# Reading a nanobody's interface with a streptococcal DUF1542 protein

The starting design is a 126-residue nanobody (VHH), modelled against a helical surface of a DUF1542 domain-containing protein from Streptococcus pseudopneumoniae. Nothing here has been measured: the structures and all effects on binding are computed predictions. Residues are numbered sequentially along each chain, not by an antibody scheme.

Target sequence: RDAQQGGERAIQNVGQTGVAKPTAQHALEDAAQRKRDAIDQDKGLIDTEKQAAKEKVNEALEAAKRTLQDATNEDGIRDAQQGGERAIQNVGQTGVAKPTAQ

Starting nanobody: QVQLQESGGGLVQAGGSLRLSCAASGNIISILFSGWYRQAPGKERELVASITRRGSTKYADSVKGRFTISRDNAKNTVYLQMNSLKPEDTAVYYCAALISVPTDDGSDDYDFGLYWGQGTQVTVSS

Computed backbone of the complex, before any changes:
């Protein structure tokens, strides 16, 4: 899965905390944008549901960015990025923090 | 299954104080981030205060100097001490946390989610 884990590769690649964080933040922002776009395209949702889901995406993104800012090592950066990406992907689920099967 | 339980809301006169608690229960590996949000009628939900696993805090400008967020890692509980309350603080307050949990499939992987409480009403009378 090396080619599909650009954020983790960037973290491992640098060895300096400050350099790895911008890459992880960009990955989180990209994941949030892709999820908001998917919500907008979901014909099974009415407008109020779409708006509520997008607000939850934005809140998950901000929680992840705060966690990322506080990280002091590669493990903390990885947890913030992976945790944020999964929390973003899980928006619209039953509130259980499980990966989607799809 | 992770659950967040808020307590401590209620009615208070302006200038008074309340302390909100949010207890996390379930099979939790770690709480990476905790926050208190509030939503007043007709307004968007806003982040009031947050605290990370390492204790770094952030506050909305409107509450700085009056509210203090803290956490007790042994109890998996986050607190919001609210002093010098104003009618403008009237809202439903929600606890949220970014939490890692074990996966259910027997692997050593973690799963993650942003979990929310049900909300507790805070009403500040003038």
């Amino acid at each position: 899965r090396d080619a599909q884990q650009g954020g983790e590769r960037a973290i491992q690649n640098v060895g300096q905390t400050g350099v790895a964080k911008p890459t992880a933040q960009h990955a989180l922002e990209d994941a949030a944008q892709r999820k908001r776009d998917a919500i907008d395209q979901d014909k099974g949702l009415i407008d109020t549901e779409k708006q509520a889901a997008k607000e939850k995406v934005n809140e998950a993104l901000e929680a992840a960015k705060r966690t990322l800012q506080d990280a002091t090592n590669e493990d903390g950066i990885r947890d913030a990025q992976q945790g944020g990406e999964r929390a973003i992907q899980n928006v619209g689920q039953t509130g259980v923090a499980k990966p989607t099967a799809q | 299954q992770v659950q967040l339980q808020e307590s401590g809301g209620g009615l208070v006169q302006a200038g008074g104080s309340l302390r909100l608690s949010c207890a996390a229960s379930g099979n939790i590996i770690s709480i990476l981030f905790s926050g208190w949000y509030r939503q007043a009628p007709g307004k968007e939900r806003e982040l009031v205060a947050s605290i990370t696993r390492r204790g770094s805090t952030k506050y909305a400008d409107s509450v700085k100097g009056r509210f203090t967020i803290s956490r007790d890692n042994a109890k998996n509980t986050v607190y919001l001490q609210m002093n010098s309350l104003k009618p403008e603080d009237t809202a439903v307050y929600y606890c949220a946390a970014l939490i890692s949990v074990p996966t259910d499939d027997g692997s050593d992987d973690y799963d993650f989610g942003l979990y929310w409480g049900q909300g507790t009403q805070v009403t500040v009378s003038s």

In CDR1, F33 rests against target A63 and R66. In CDR2, T52 and K58 also touch target R66, while T52 hydrogen-bonds to target D70 and R54 forms a salt bridge with it. In CDR3, D111 pairs with target R86, F112 lies over target Q82, G83 and R86, and L114 covers target E59 and A60. Framework residues R45 and W116 also meet target E59.

## S100R

Is the S100R variant worth pursuing for binding?

Result: Yes, it is predicted to bind better than the start. In CDR3, S100 has no stable contact, whereas the longer, positive arginine forms a salt bridge with target D79. The pose shifts and the nanobody's R45 loses its bridge to target E59, but the new pairing seems to outweigh that. This variant becomes the current lead.

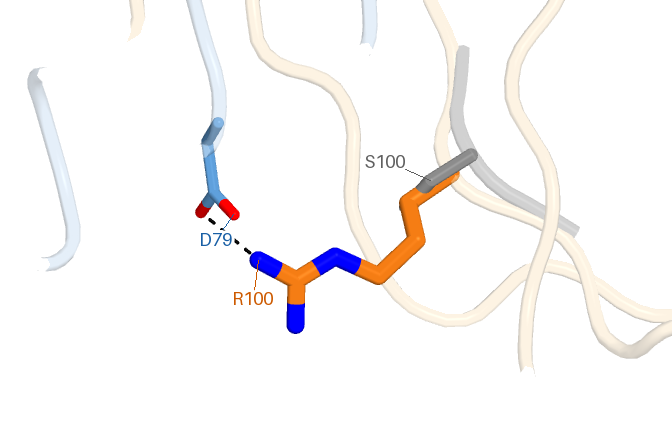
S100R near target D79, with the old side chain in gray, the new one in orange and target residues in blue. The close-ups each come from a single predicted structure, whose polar contacts are dashed; the description keeps to bonds found in a majority of the models.

## L114S

How, does L114S change binding?

Result: It severely erodes predicted binding. The CDR3 leucine covers target E59 and A60; with serine, the nanobody has no reliable placement. A small polar side chain probably cannot replace that nonpolar cover, so L114 stays.

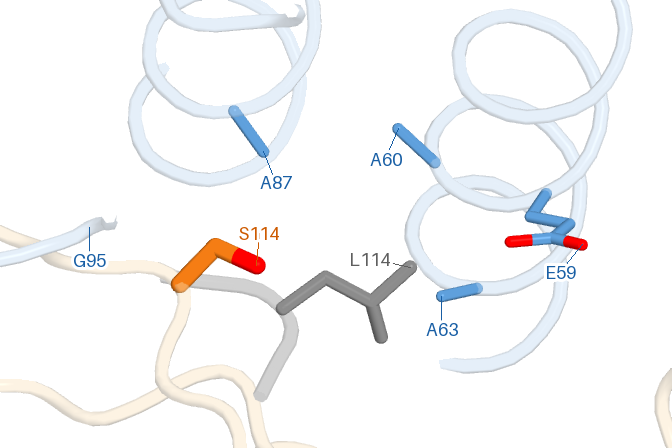
L114S with target E59, A60, A63 and A87.

## F33H

Does F33H compromise binding?

Result: Yes, predicted binding is badly compromised. F33 lies against target A63 and R66, and the histidine variant cannot be positioned with confidence. Histidine keeps a ring, but a smaller, more polar one, which may suit alanine's methyl group and arginine's carbon chain less well.

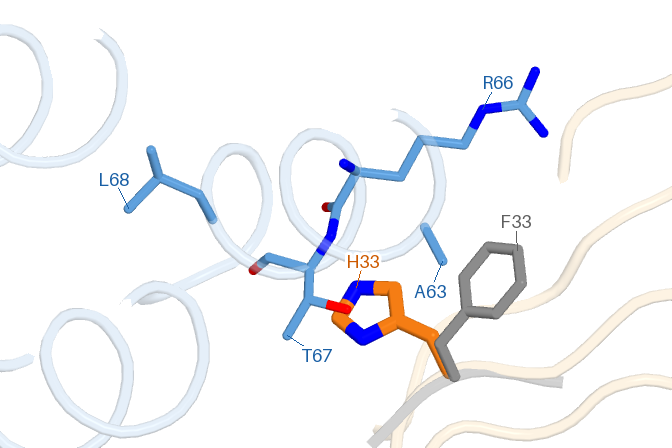
F33H laid onto the earlier design's pose, with target A63, R66 and T67.

## D104L/Y110A/D111Y

What does D104L/Y110A/D111Y do to the strength of the complex?

Result: It weakens the modelled complex. In CDR3, position 104 has no lasting contact either way. Y110 grazes target D79 and Q82, while A110 makes a backbone hydrogen bond to target R86. Y111 gives up the salt bridge to target R86 and only brushes it and N90, and the nanobody's L98 loses its packing on target G83. The missing charge pair is a plausible cause, though this variant cannot isolate it.

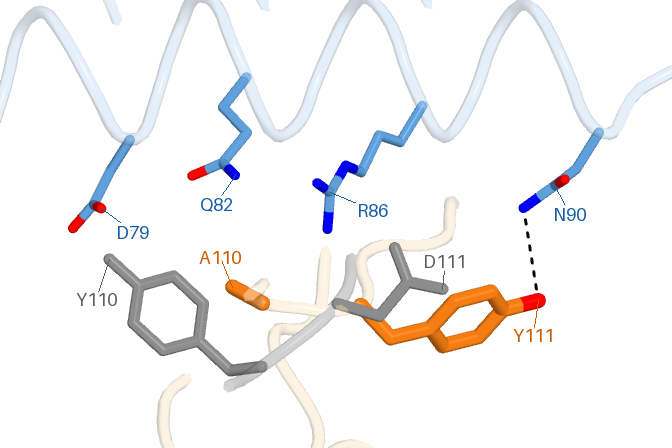
D111Y and Y110A with target D79, Q82, R86 and N90.

## T52R

Is T52R worth pursuing for binding?

Result: No, it is expected to bind far worse. T52 fits against target R66 and D70, hydrogen-bonding to the latter, and with arginine no dependable pose emerges. An acidic neighbor might seem inviting, but arginine may be too long here and would bring its charge near target R66.

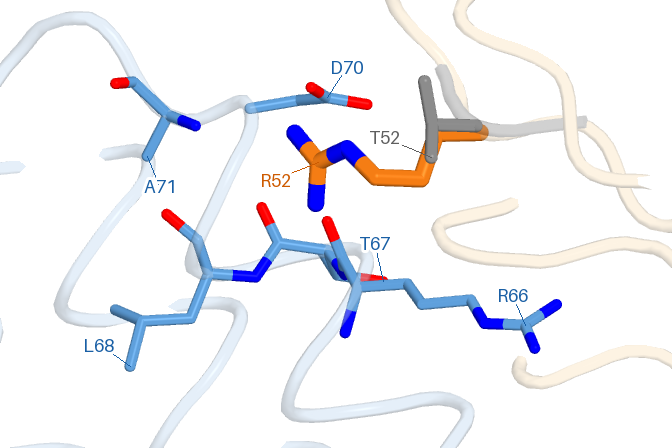
T52R laid onto the earlier design's pose, with target R66, T67 and D70.

## I99A

How does I99A change binding?

Result: It boosts predicted binding. Neither isoleucine nor alanine holds a contact from this CDR3 position, yet the nanobody's R45 regains its salt bridge with target E59. The effect appears indirect, perhaps through how the loop settles. The current lead now carries I99A/S100R.

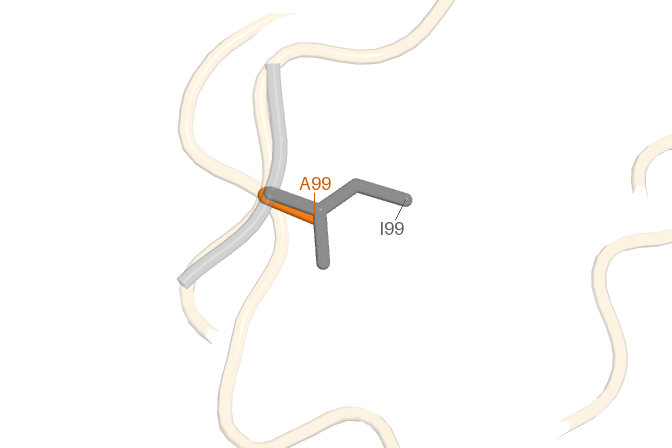
I99A, with no target residue close enough to be drawn.

## F33Y

Does F33Y compromise binding?

Result: Yes, the prediction is for weaker binding. Tyrosine touches target A63 and R66 just as phenylalanine does, so the contacts do not explain the loss. The added hydroxyl may be awkward to accommodate. The current lead keeps F33.

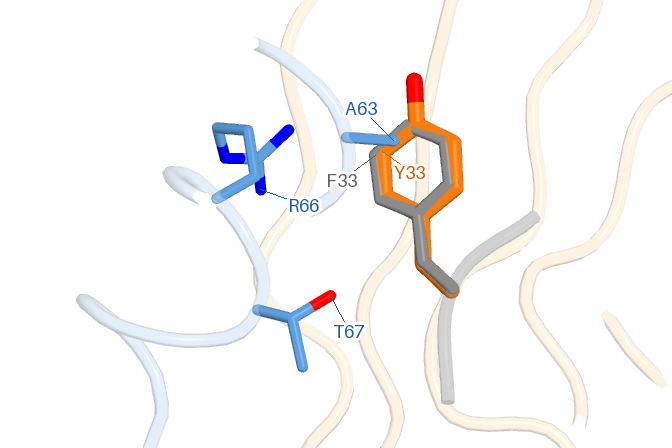
F33Y with target A63, R66 and T67.

## Y110V

What does Y110V do to the strength of the complex?

Result: Nothing notable, by the computation. Y110 only skims target Q82, and valine makes no regular contact, while neighboring D111 gains a hydrogen bond to target N90. The ring seems to contribute little, and the current lead is unchanged.

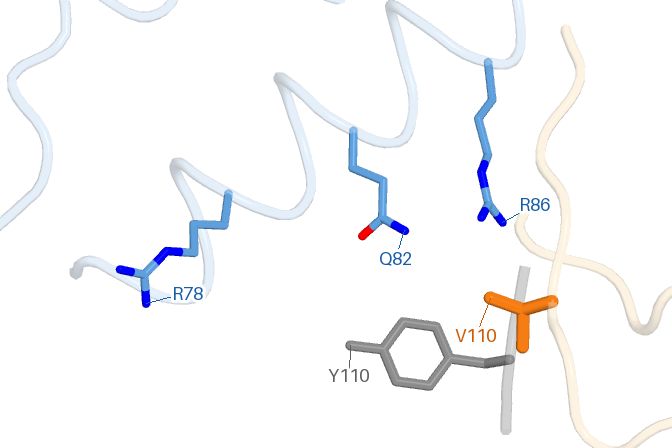
Y110V with target R78, Q82 and R86.

## R54G/S56G/Y110V

Is R54G/S56G/Y110V worth pursuing for binding?

Result: Yes, it is predicted to bind better. R54 has a salt bridge to target D70, a hydrogen bond to its backbone, and packing against it and target T72; glycine keeps only a faint touch on D70. At position 56, serine's marginal contact with target D70 becomes a hydrogen bond from the glycine backbone. V110 again stays clear of the target.

Since Y110V alone changes little, the CDR2 pair is the likelier source of the gain, although neither glycine is tested separately. Glycine permits backbone shapes that other residues resist, which may let the loop fit better even without its salt bridge. All three replacements join the current lead.

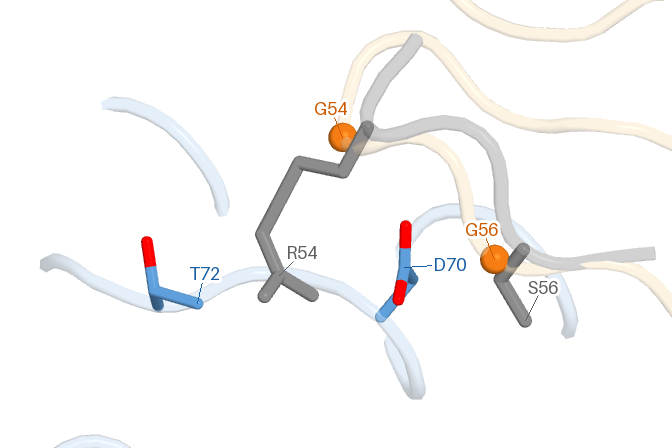
R54G and S56G with target D70 and T72.

## S50G/L98F/F112W

Briefly, how does S50G/L98F/F112W change binding?

Result: It sharply erodes predicted binding, leaving no trustworthy pose. In the current lead, S50 of CDR2 hydrogen-bonds to target R66, L98 lightly touches target A64, T67, G83 and A87, and F112 lies across target Q82, G83 and R86. Two enlarged side chains may crowd the helical surface while glycine removes a hydrogen bond, but these effects cannot be separated.

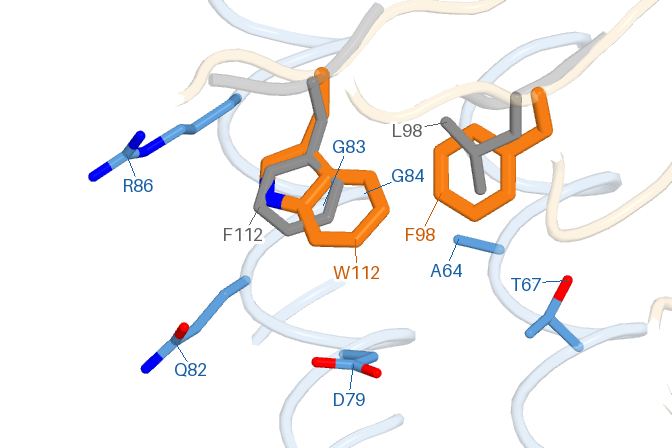
F112W and L98F with target A64, T67, Q82, G83 and R86.

## F33N

Does F33N compromise binding?

Result: Yes, heavily, according to the prediction. A small amide replaces the ring against target A63 and R66, and the nanobody's placement becomes uncertain. Together with histidine and tyrosine, this suggests that the site prefers a fully nonpolar ring.

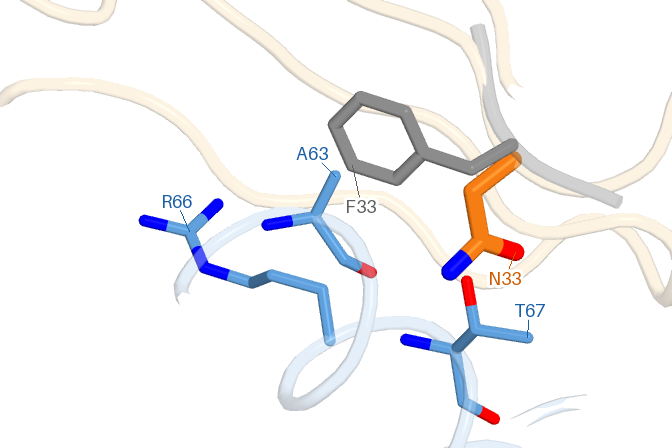
F33N laid onto the earlier design's pose, with target A63, R66 and T67.

## T52A

What does T52A do to the strength of the complex?

Result: The modelled strength stays about the same. Alanine still touches target D70 but cannot make threonine's hydrogen bond; the nanobody's G54 backbone gains one to D70, perhaps compensating. Set beside T52R, this suggests that small size matters more than the hydroxyl. The current lead retains T52.

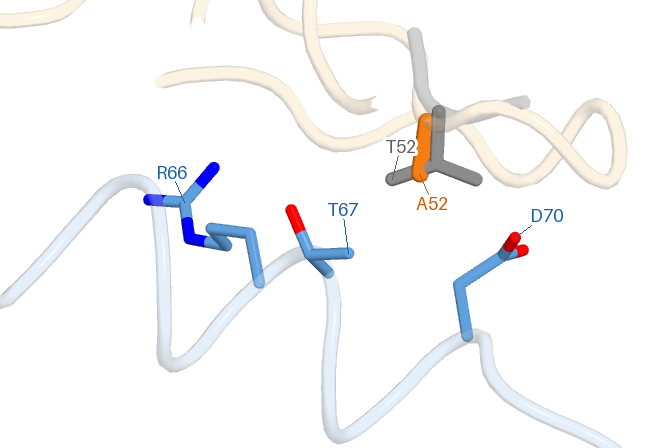
T52A with target R66, T67 and D70.

## G54Q/V110P/F112L

Is G54Q/V110P/F112L worth pursuing for binding?

Result: No, its predicted binding is much worse. Q54 trades glycine's faint touch on target D70 for packing on target A71 and a hydrogen bond to target T72. P110 adds a backbone hydrogen bond to target R86, while L112 keeps target G83 and R86 but loses Q82. The pose shifts, and the nanobody's D109 gains a salt bridge with target R86. New contacts, then, need not add up to a better fit.

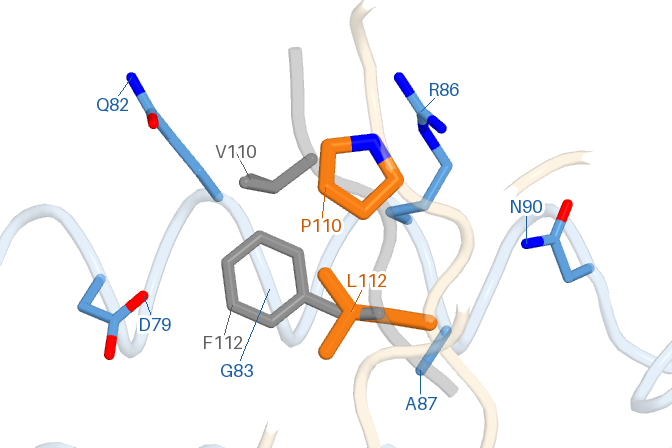
F112L and V110P with target Q82, G83, R86 and N90.

## L32P/F33Y/T52A

How does L32P/F33Y/T52A change binding?

Result: It greatly erodes computed binding, and no convincing pose remains. The replacements affect L32 on target T67 and D79, F33 on target A63 and R66, and T52 on target D70. F33Y is already unfavorable alone, while T52A is tolerated. Proline may add to the damage by constraining CDR1 and removing leucine's packing, but it is not tested by itself.

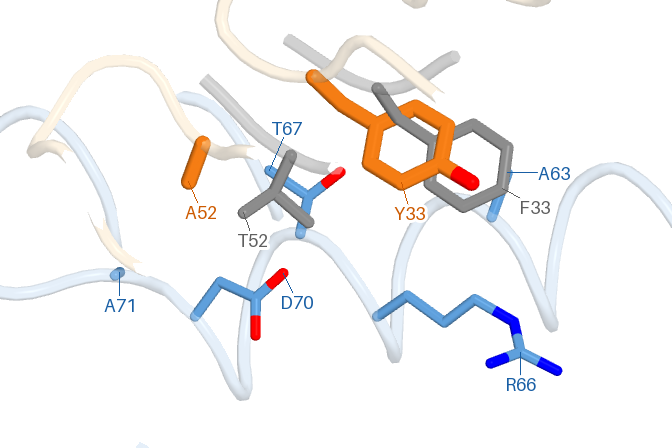
F33Y and T52A with target A63, R66, T67 and D70.

## F112L

Does F112L compromise binding?

Result: Yes, the predicted loss is large. Leucine preserves the packing on target G83 and R86 and the backbone hydrogen bond to target N90, but no longer reaches target Q82. A flat ring probably covers the helix around G83 better than a branched chain. This replacement could by itself account for the outcome of G54Q/V110P/F112L.

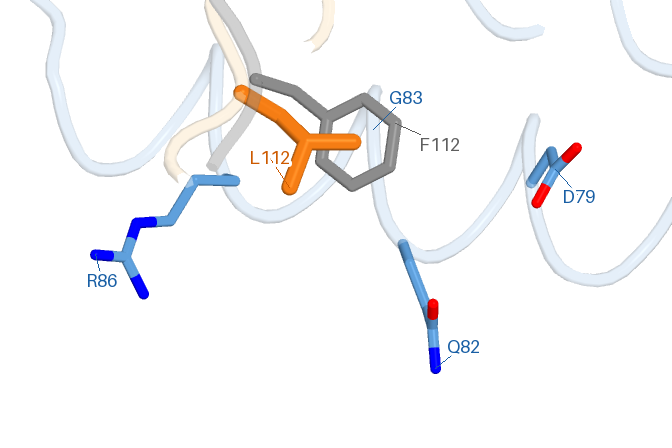
F112L with target D79, Q82, G83 and R86.

## D111Y

What does D111Y do to the strength of the complex?

Result: It weakens the modelled complex greatly. Aspartate's salt bridge to target R86 gives way to tyrosine resting on target N90, and the pose shifts. Both variants containing Y111 lose the bridge and fare worse, which suggests that the negative charge matters.

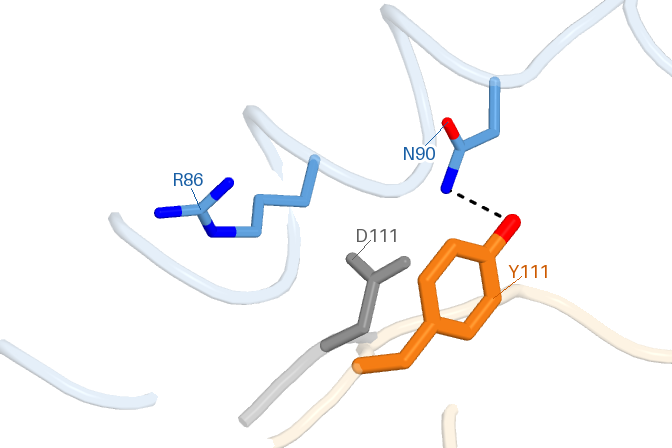
D111Y with target R86 and N90.

## L32V/F33D/T52H

Is L32V/F33D/T52H worth pursuing for binding?

Result: No, it is expected to bind far worse, with no credible placement. Valine shortens the side chain that meets target T67 and D79, aspartate puts a charge where a ring covers target A63 and R66, and histidine adds bulk beside target D70. Earlier variants make F33D a strong suspect, but any of the three may contribute.

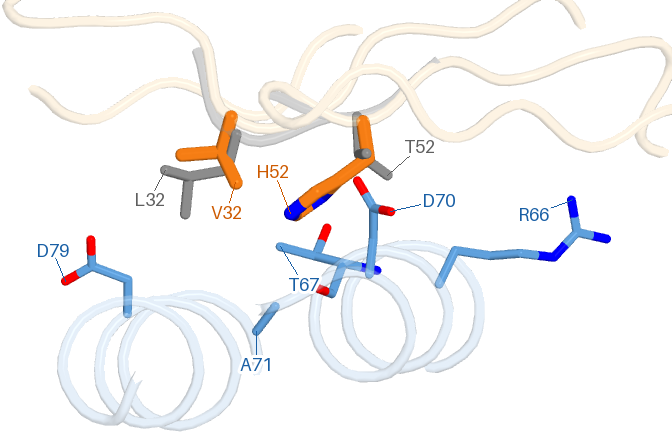
T52H and L32V laid onto the earlier design's pose, with target R66, T67, D70 and D79.

## S50E/G56N/F112L

In short, how does S50E/G56N/F112L change binding?

Result: It drastically erodes predicted binding, and the pose is unresolved. Glutamate replaces the serine bonded to target R66, asparagine replaces the glycine bonded to target D70, and leucine replaces the ring over target G83. Because F112L is so costly alone, we learn little about the other two.

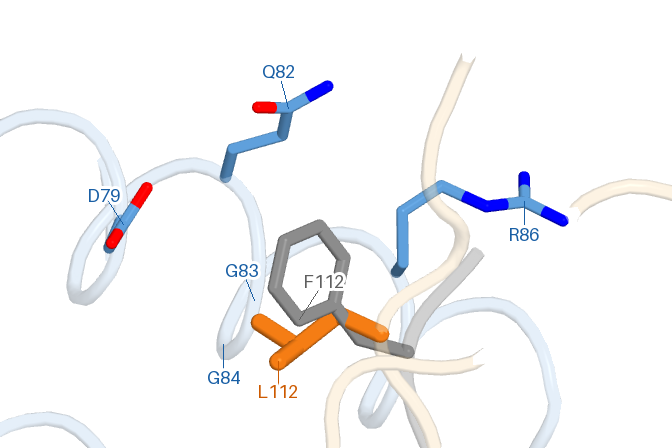
F112L laid onto the earlier design's pose, with target Q82, G83 and R86.

## F112Y

Does F112Y compromise binding?

Result: No, predicted binding is intact and about the same. Tyrosine keeps the packing on target Q82, G83 and R86, extends it to target D79, and hydrogen-bonds to D79 and Q82, though the backbone bond to target N90 goes. Elsewhere, the nanobody's L98 gains packing on target G83 and its K58 eases away from the like charge of target R66, but R100 loses its bridge to target D79 and L114 its contact with target E59. The gains and losses appear to cancel, and F112 stays.

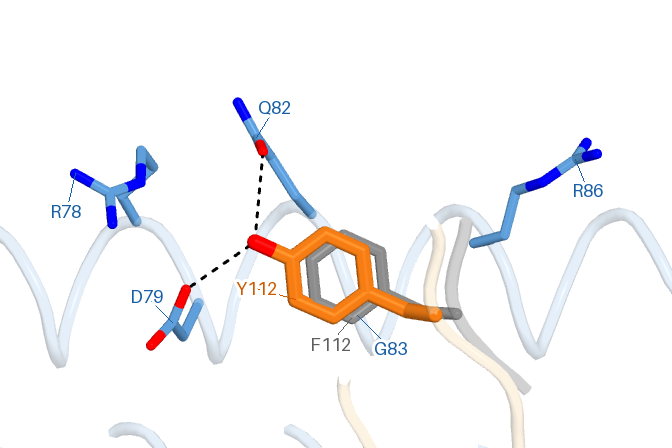
F112Y with target D79, Q82, G83 and R86.

## The best design overall

The best design carries R54G/S56G/I99A/S100R/Y110V. It is predicted to bind far better than the start, with a confidently modelled interface.

Final nanobody: QVQLQESGGGLVQAGGSLRLSCAASGNIISILFSGWYRQAPGKERELVASITRGGGTKYADSVKGRFTISRDNAKNTVYLQMNSLKPEDTAVYYCAALARVPTDDGSDDVDFGLYWGQGTQVTVSS

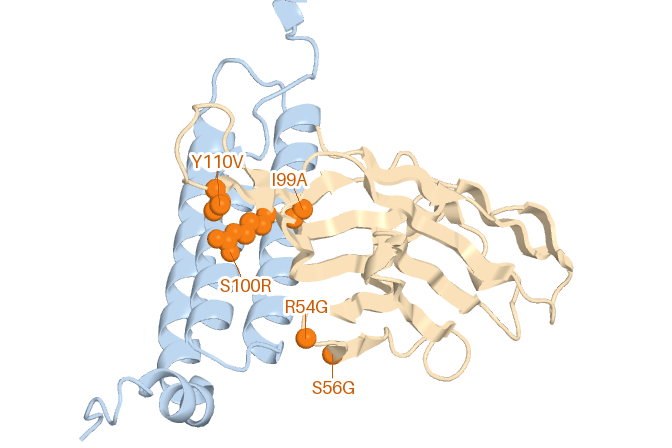
The whole final complex, with the target in pale blue, the nanobody in pale orange and side chains that differ from the start as orange spheres.

## What this target wants from a binder

The predictions favor nonpolar cover at three binder positions: phenylalanine at 33 against target A63 and R66, phenylalanine or tyrosine at 112 over target Q82, G83 and R86, and leucine at 114 on target E59 and A60.

Around these, they favor complementary charges, with binder D111 facing target R86 and binder R100 facing target D79. The final model also pairs binder R53 with target D79 and binder R45 with target E59, though neither is varied. Near target D70, a compact CDR2 fares best, with threonine or alanine at 52 and glycines at 54 and 56, the glycines tested only together. Alanine is preferred to isoleucine at binder position 99, while position 110 can do without its ring.

The predictions argue against polar replacements at binder positions 33 and 114, a long positive side chain at 52, and losing either the charge at 111 or the aromatic ring at 112.